# A nanobody against the BAZ1B bromodomain

The target is the bromodomain of human tyrosine-protein kinase BAZ1B: RRQSLELQKCEEILHKIVKYRFSWPFREPVTRDEAEDYYDVITHPMDFQTVQNKCSCGSYRSVQEFLTDMKQVFTNAEVYNCRGSHVLSCMVKTEQCLVALLHKH

The starting nanobody is: EVQLLESGGGEVQPGGSLRLSCAASGFTISDYFMSWYRQAPGKQREWVSTIYDDGGILYAESVKGRFTISRDNAKNTLYLQMSSLRAEDTAVYYCARLNRGSRFEYYDSFDVWGQGTLVTVKP

Backbone model:
Amino acid sequence: RRQSLELQKCEEILHKIVKYRFSWPFREPVTRDEAEDYYDVITHPMDFQTVQNKCSCGSYRSVQEFLTDMKQVFTNAEVYNCRGSHVLSCMVKTEQCLVALLHKH
Amino acid sequence: EVQLLESGGGEVQPGGSLRLSCAASGFTISDYFMSWYRQAPGKQREWVSTIYDDGGILYAESVKGRFTISRDNAKNTLYLQMSSLRAEDTAVYYCARLNRGSRFEYYDSFDVWGQGTLVTVKP
């Protein structure tokens, strides 16, 4: 019961993250046109559209499952992209935004 | 024909300032993500800063607080104002138009580059 309300807040947080300017690299699954070797390097792909779909389908049983997927998005970016890259700078900003939103809720 | 032409490089003492310009032709710069990159001798090309089509701005940590990206849409020109320059800022600086709002800055994500302008910060 309490978990359901917390998951509703997670979905609200996700909506704010998706509108945040610097989240743009993470809003959709990576395509092969963008990165031919991505799925060879990244074994657990995740993106914010997939997280939204899982929220909508009731796939998350806990806030921790939601946060694990959100973390996976950031971990994948760190694995695939070079330090100092544009995408990693976006990732840092987006993670900071998520942390700030989580503190408010 | 899409072209980018950088200018404004030169030699400068540590702590000095330079302003780089990138004149664009064949497209409207405010329709794209526009970036500065740099490449020091023997190193890989390194992202410096991006200005987004909506005017949002992002900097690499190594230049934050010292460099300012801007654009003049009437002149179709991108700028990089550099201050508090250090020896490690010595590089050829390039402006680039990002292909397809590119999510990955791997080797073929840019569809247009300038020829570059050299900035040398003397030791």
């Amino acid at each position: 019961r309490r978990q359901s309300l917390e998951l509703q807040k997670c979905e609200e947080i996700l909506h704010k993250i998706v509108k945040y300017r610097f989240s743009w690299p993470f809003r959709e699954p990576v395509t092969r046109d963008e990165a031919e070797d991505y799925y060879d390097v990244i074994t657990h792909p995740m993106d914010f559209q997939t997280v939204q779909n899982k929220c909508s389908c009731g796939s998350y049983r806990s806030v921790q499952e939601f946060l694990t997927d959100m973390k996976q998005v950031f971990t994948n970016a760190e694995v695939y992209n070079c330090r100092g890259s544009h995408v990693l700078s976006c990732m840092v900003k987006t993670e900071q935004c998520l942390v700030a939103l989580l503190h408010k809720h | 024909e899409v072209q980018l032409l950088e200018s404004g490089g030169g030699e400068v003492q540590p702590g000095g300032s330079l302003r780089l310009s990138c004149a664009a032709s064949g497209f409207t710069i405010s329709d794209y993500f526009m970036s500065w990159y740099r490449q020091a001798p023997g190193k890989q090309r390194e992202w410096v800063s991006t200005i987004y089509d909506d005017g949002g701005i992002l900097y690499a940590e190594s230049v934050k607080g010292r460099f300012t990206i801007s654009r003049d849409n009437a002149k179709n020109t991108l700028y990089l104002q550099m201050s508090s320059l250090r020896a490690e800022d010595t590089a050829v600086y390039y402006c680039a138009r990002l292909n397809r709002g590119s999510r990955f800055e791997y080797y073929d994500s840019f569809d247009v580059w300038g020829q570059g302008t050299l900035v040398t910060v003397k030791p």

The site spans helices and loops of the target: Arg21, Phe22 and Trp24, a stretch from Pro25 to Tyr38, and another from Tyr80 to Lys93. The binder's CDR2 sets Tyr52 against target Arg21, Phe22, Trp24 and His86, while its Asp53 and Asp54 form salt bridges with Arg21. In CDR3, Arg103 pairs with target Glu34, Phe104 covers target Val30 and Tyr80, and Glu105 hydrogen-bonds to target His86.

Numbering is sequential along each chain and follows no antibody scheme. All structures and changes in binding described here are computed predictions, untested by measurement. Each mutant is made from, and compared with, the current lead, initially the starting nanobody.

## CDR3 and the target's His86 patch

What happens with F33W in CDR1, I57T in CDR2, and E105D and Y106G in CDR3? The mutant ranks lower. Trp33 keeps target Trp24 but gives up Arg21, and binder Tyr52 loses its hold on Trp24. The shorter Asp105 meets target Ser85 and still bonds to the His86 backbone, but no longer to its side chain. Binder positions 57 and 106 have little contact to lose.

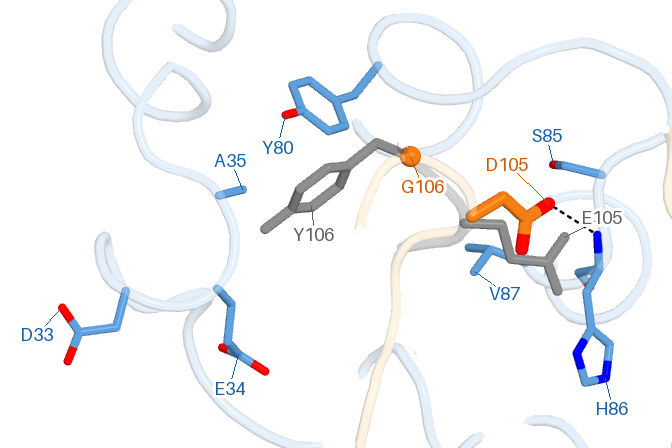
E105D and Y106G near target Tyr80, Ser85 and His86, with old side chains gray, new ones orange and target residues blue. The close-ups each come from a single predicted structure, whose polar contacts are dashed; some don't hold up in repeat predictions, and the text doesn't count them.

How do E105D and Y106G fare alongside M34I and S102G? This combination also ranks lower. Asp105 trades the side chain of target His86 for Ser85, and binder Tyr52 stops packing against His86. The other mutations involve little contact, though the added glycines may make CDR3 more flexible.

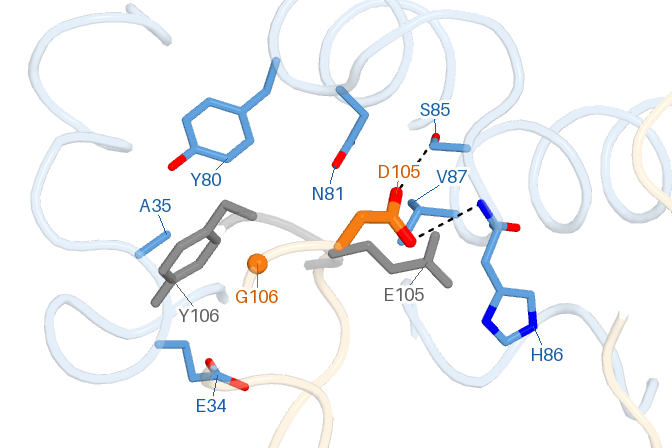
E105D and Y106G beside target Tyr80, Asn81, Ser85 and His86.

What follows from Y52T, R103I, E105M and Y106H? The mutant ranks far lower, and its placement on the target is too uncertain to read contacts from. Threonine lacks tyrosine's ring, and the nonpolar isoleucine and methionine cannot reproduce the old polar links to target Glu34 and His86. Any of these losses could contribute.

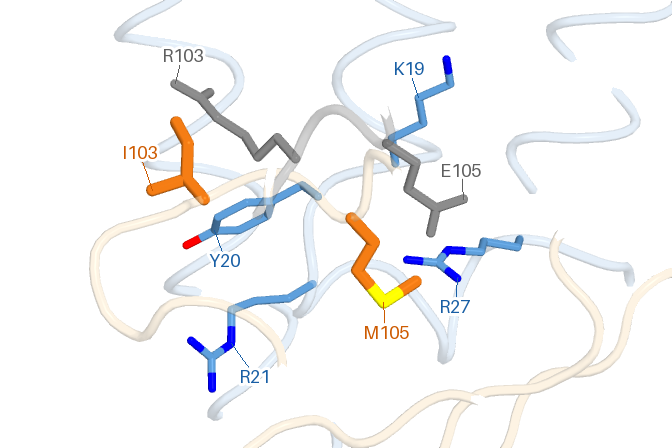
R103I and E105M near target Lys19, Tyr20, Arg21 and Arg27, with the old binder overlaid on the new pose.

Where does a mutant with F33W, L98Y, E105D and Y106G land? It ranks lower than the current lead. Binder Leu98 only grazes target His86, whereas Tyr98 joins Trp33 against target Trp24, and Asp105 bonds to the target backbone at His86 and Val87. However, binder Tyr52 loses packing on Trp24 and His86, suggesting that the larger rings compete with it for room.

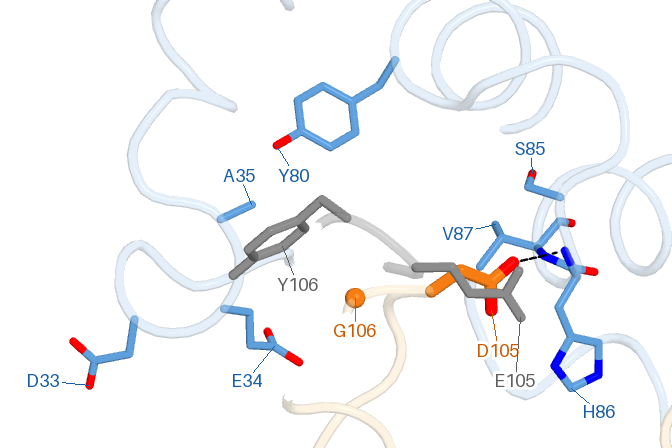
E105D and Y106G with target Glu34, Tyr80, His86 and Val87.

What if a run of CDR3 changes through F104G, E105D, Y106G and Y107D? The rank is about level, and the lead stays. The pose shifts: binder position 104 leaves target Val30, Tyr80 and Asn81, Asp105 moves onto Val30, and the Gly106 backbone bonds to target Glu34, which Asp107 only brushes. Binder Arg103 leaves target Trp24 but gains a salt bridge to Glu28. These new contacts may offset the missing ring.

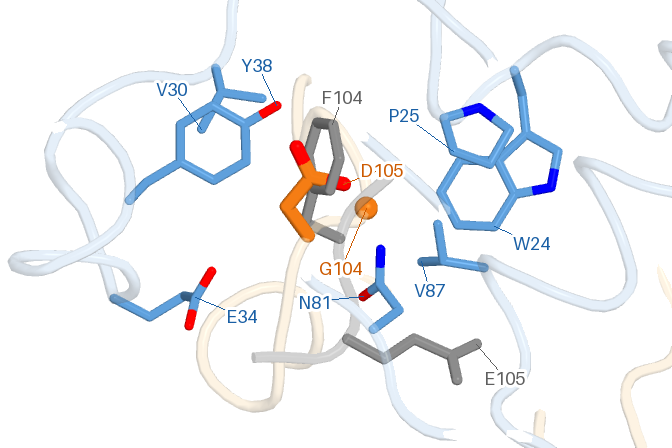
E105D and F104G near target Trp24, Val30 and Asn81, with the old binder overlaid on the new pose.

## The loops facing target Arg21, Trp24 and Pro25

How does the binder respond to F33I, D54Q, G101M and Y106R? It ranks far lower, with no dependable pose. In the lead, Phe33 lies against target Arg21 and Trp24, and Asp54 pairs with Arg21, while Gly101 and Tyr106 are peripheral. Removing both a ring and a complementary charge beside Arg21 is a plausible cause.

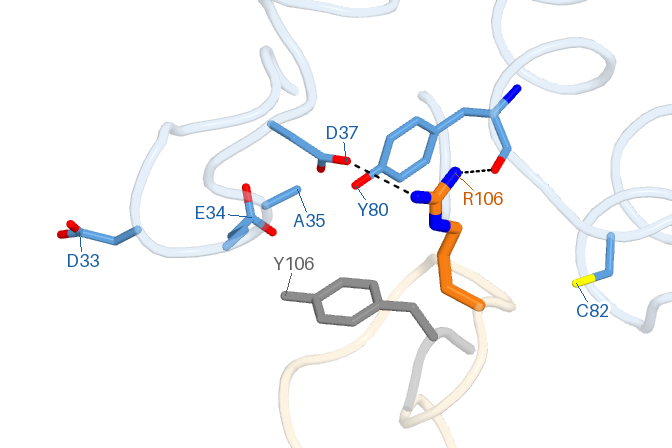
Y106R among target Asp33, Glu34, Asp37 and Tyr80.

What comes of S102Y, R103V and F104Q in the middle of CDR3? The result ranks lower. Tyr102 and Val103 both rest on target Glu34, and Gln104 bonds to target Asn81 and the Pro25 backbone while leaving Tyr80. Valine cannot supply arginine's salt bridge to Glu34 or its bonds to the target backbone at Pro25, Glu28 and Pro29. Binder Tyr52 also loses packing, and the gains apparently fall short.

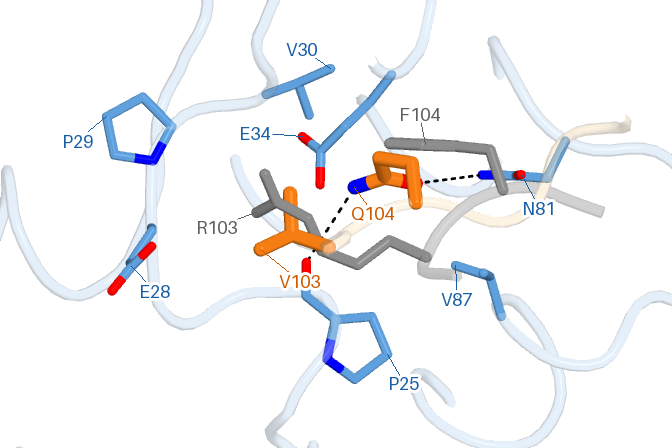
R103V and F104Q with target Pro25, Val30, Glu34 and Asn81.

What is the effect of Y52L with R100G, G101Y and S109V? The mutant ranks far lower and cannot be placed reliably. The replaced CDR3 residues have little or no target contact, so suspicion falls on binder position 52, where leucine cannot hydrogen-bond to target Trp24 and His86 as tyrosine does. An altered CDR3 shape could also matter.

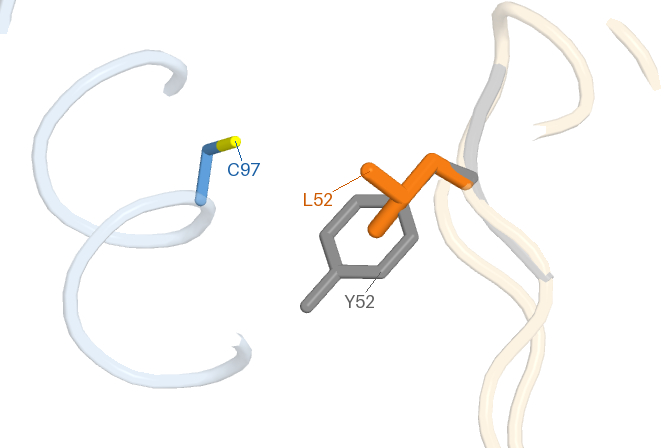
Y52L near target Cys97, with the old binder overlaid on the new pose.

And Y52R with R100Y, S102P and Y107D? This too ranks far lower, and its binding geometry is unresolved. Tyr52 is again the only replaced binder residue with substantial contacts. Arginine may sit poorly beside the like charge of target Arg21, although proline could also distort CDR3.

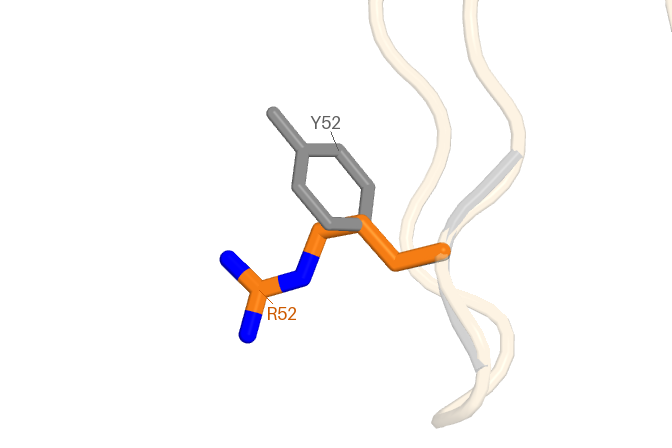
Y52R with the old binder overlaid on the new pose and no target residue near enough to draw.

## The flanks of CDR3 and CDR2

What do E105D, Y106N and D108P do together? The mutant ranks slightly higher and becomes the current lead, carrying all three forward. Asp105 keeps the bond to the target His86 backbone and packs against Ser85 instead of His86. Asn106, like the tyrosine before it, only skims target Tyr80, and binder position 108 still has no lasting contact. The contacts do not explain the small gain; proline might steady the loop.

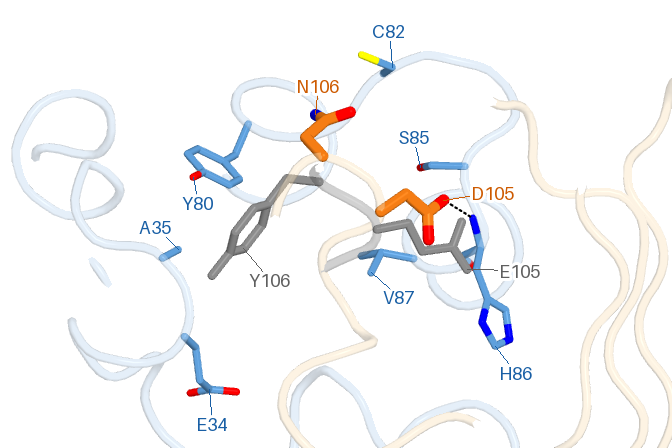
E105D and Y106N beside target Tyr80, Ser85 and His86.

How does this lead take F33W, I57T and L58D? The mutant ranks lower. In CDR2, Leu58 covers target Phe22, Ser89, Cys90 and Lys93; Asp58 keeps Phe22, hydrogen-bonds to His86 and forms a salt bridge with Lys93. The framework gains target Cys82 and Gly84, while Thr57 stays clear. Yet binder Tyr52 loses packing on target Phe22 and Trp24, and binder positions 33 and 53 lose target Arg21, which may outweigh the additions.

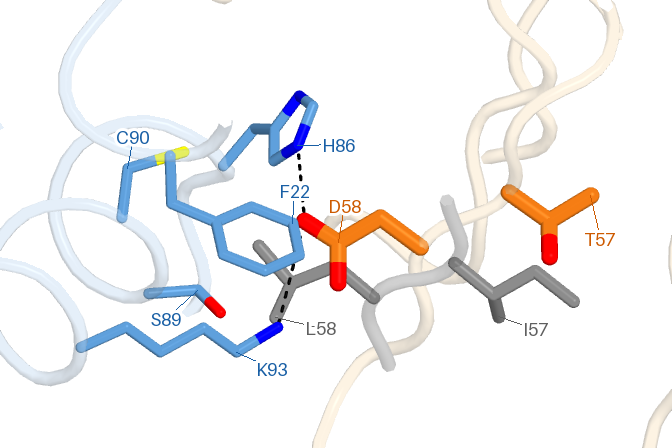
L58D and I57T facing target Phe22, His86, Ser89 and Lys93.

What if F33W and L58D come with L98R and R100E? The rank is essentially unchanged, so the lead stays. Asp58 makes the same polar contacts, with the same losses at binder positions 33, 52 and 53. Unlike leucine, Arg98 both leans on target Trp24 and hydrogen-bonds to His86, which may compensate. Binder Glu100 makes no persistent contact.

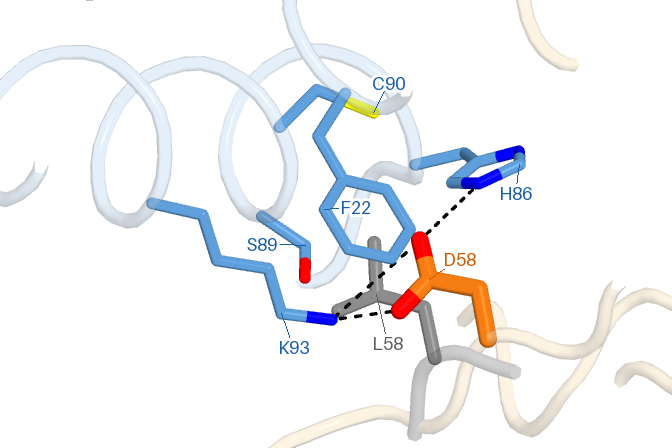
L58D with target Phe22, His86, Cys90 and Lys93.

Where do F33W, M34I, L98R and Y107D leave the binder? It ranks higher, and all four mutations pass into the current lead. Arg98 turns a glancing contact with target His86 into a hydrogen bond, and Trp33 keeps target Trp24 while releasing Arg21. Ile34 and Asp107 stay off the target, but binder Arg103 and Asn106 gain backbone-mediated bonds with target Glu34. The added polar links may explain the rise, though no single mutation can be credited.

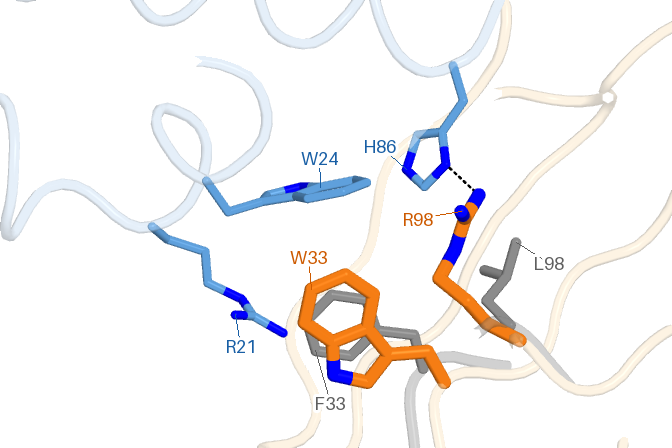
F33W and L98R beside target Arg21, Trp24 and His86.

## The charged residues around the site

What results from W33Q, D54Y, D105K and N106Y? The mutant ranks far lower, and no trustworthy pose emerges. It removes the ring lying on target Trp24, the acid paired with Arg21 and the asparagine bonded to the Glu34 backbone. Lysine also cannot accept a hydrogen bond from the target His86 backbone as aspartate can. The damage may well be shared.

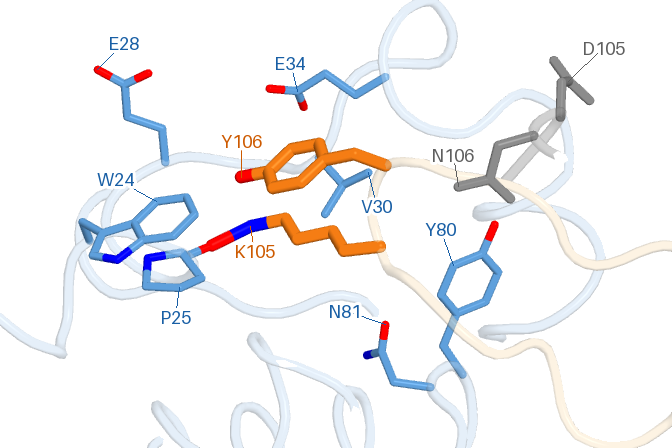
D105K and N106Y near target Trp24, Glu34 and Tyr80, with the old binder overlaid on the new pose.

How do I29L, I57T, L58D and S102G perform? This mutant ranks higher and becomes the current lead, keeping all four. Asp58 again exchanges much of leucine's packing for polar links to target His86 and Lys93; the other mutated residues have little or no contact. Binder Gln44, Trp47 and Thr50 gain contacts with target Cys82, Gly84 and His86, respectively, while binder Tyr52 lets go of target Trp24 and binder Arg98 loses its His86 bond. Given its earlier results, Asp58 seems to depend on its surroundings, possibly including the positive Arg98.

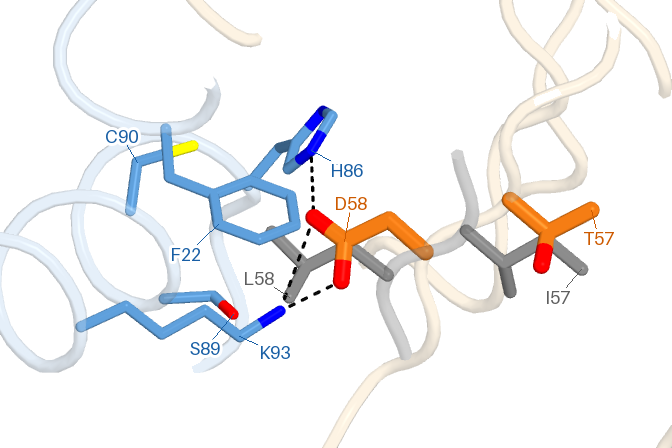
L58D and I57T beside target Phe22, His86 and Lys93.

What happens with W33L, Y52Q, R98Y and R103I? The mutant ranks far lower. The old residues engage target Arg21, Trp24, Glu34 and His86, whereas their replacements sit in a different pose, along the target from Glu95 to Ala100. Removing so many aromatic and charged anchors probably leaves the binder poorly matched to its original site.

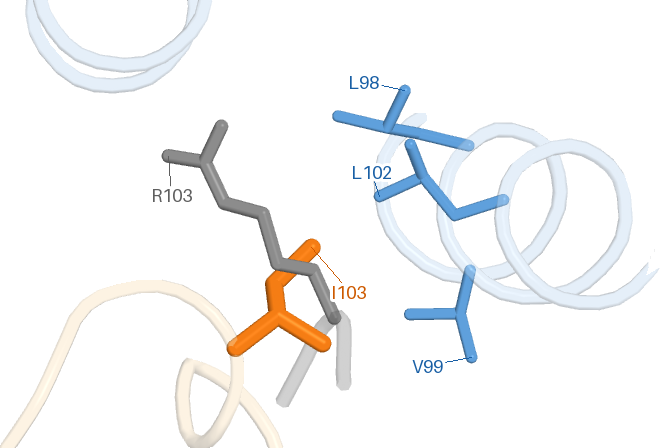
R103I near target Leu98, Val99 and Leu102, with the old binder overlaid on the new pose.

What about R98Y, N99R and N106D, all in CDR3? The design ranks far lower. Tyr98 keeps target Trp24 and bonds to His86, but binder Asp58 loses its own His86 bond. Asp106 loses the bond to the target Glu34 backbone, perhaps because the two acids repel, and Arg99 only brushes that region. These modest contact changes do not fully explain so large a fall.

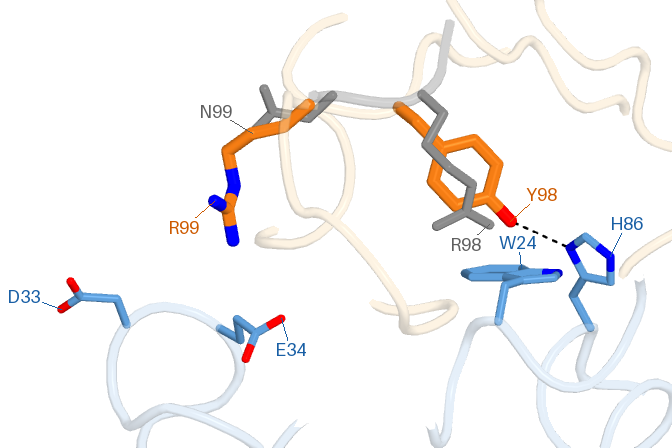
R98Y and N99R with target Trp24, Asp33, Glu34 and His86.

How does Y52R fare with the reversions W33F, D58L and G102S? It ranks far lower, and the pose changes. Binder positions 52 and 58 leave target His86 for Val79, Phe33 sits on target Tyr80 and Cys82 instead of Trp24, and Ser102 remains marginal. Because the restored residues suit the original pose in the starting nanobody, Y52R is the likeliest cause, though it is not tested alone.

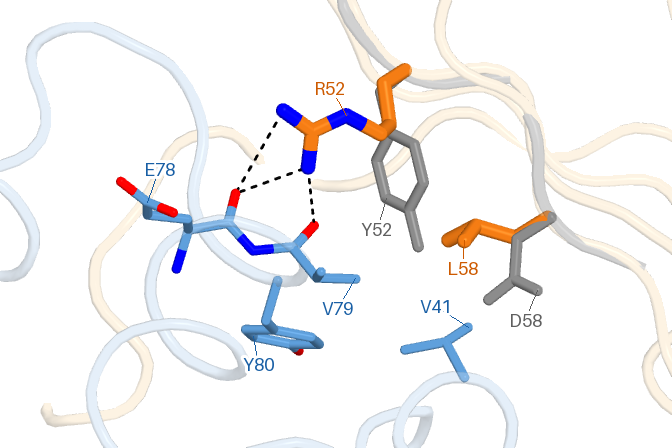
Y52R and D58L near target Glu78, Val79 and Tyr80, with the old binder overlaid on the new pose.

## The whole interface

The best design carries I29L, F33W, M34I, I57T, L58D, L98R, S102G, E105D, Y106N, Y107D and D108P. It ranks far higher than the starting nanobody, and its interface is predicted with confidence.

Its sequence is: EVQLLESGGGEVQPGGSLRLSCAASGFTLSDYWISWYRQAPGKQREWVSTIYDDGGTDYAESVKGRFTISRDNAKNTLYLQMSSLRAEDTAVYYCARRNRGGRFDNDPSFDVWGQGTLVTVKP

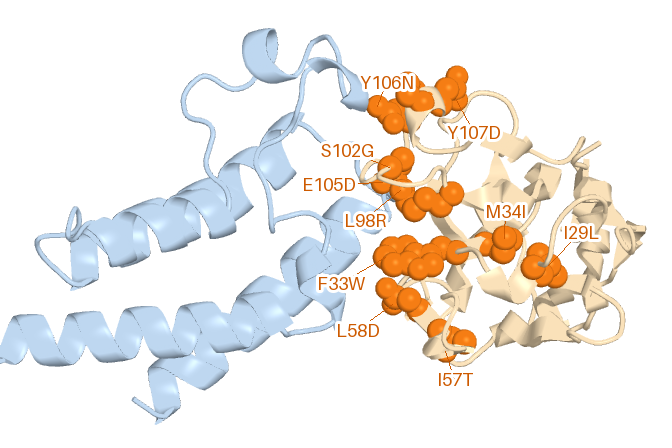
The final complex, with the target pale blue, the binder pale orange and side chains that differ from the start as orange spheres.

The predictions favor a binder that surrounds target His86 with polar groups: Thr50, Tyr52, Asp58 and an acid at position 105. They favor complementary charges, with binder Asp54, Asp58 and Arg103 meeting target Arg21, Lys93 and Glu34, respectively, although Asp58 accompanies a gain only in a lead already carrying Arg98 and its companion mutations. Large side chains supply the packing: binder Trp33 and Arg98 on target Trp24, binder Trp47 on target Ser85, His86 and Ser89, and the apparently more replaceable binder Phe104 on target Val30, Tyr38 and Tyr80.

They disfavor replacing binder Tyr52, Asp54 or Arg103, placing tyrosine at 98, or losing the ring at 33 or the acid at 105. Each warning rests on combined mutations, and the most repeated concerns Tyr52: every mutant without it ranks far lower.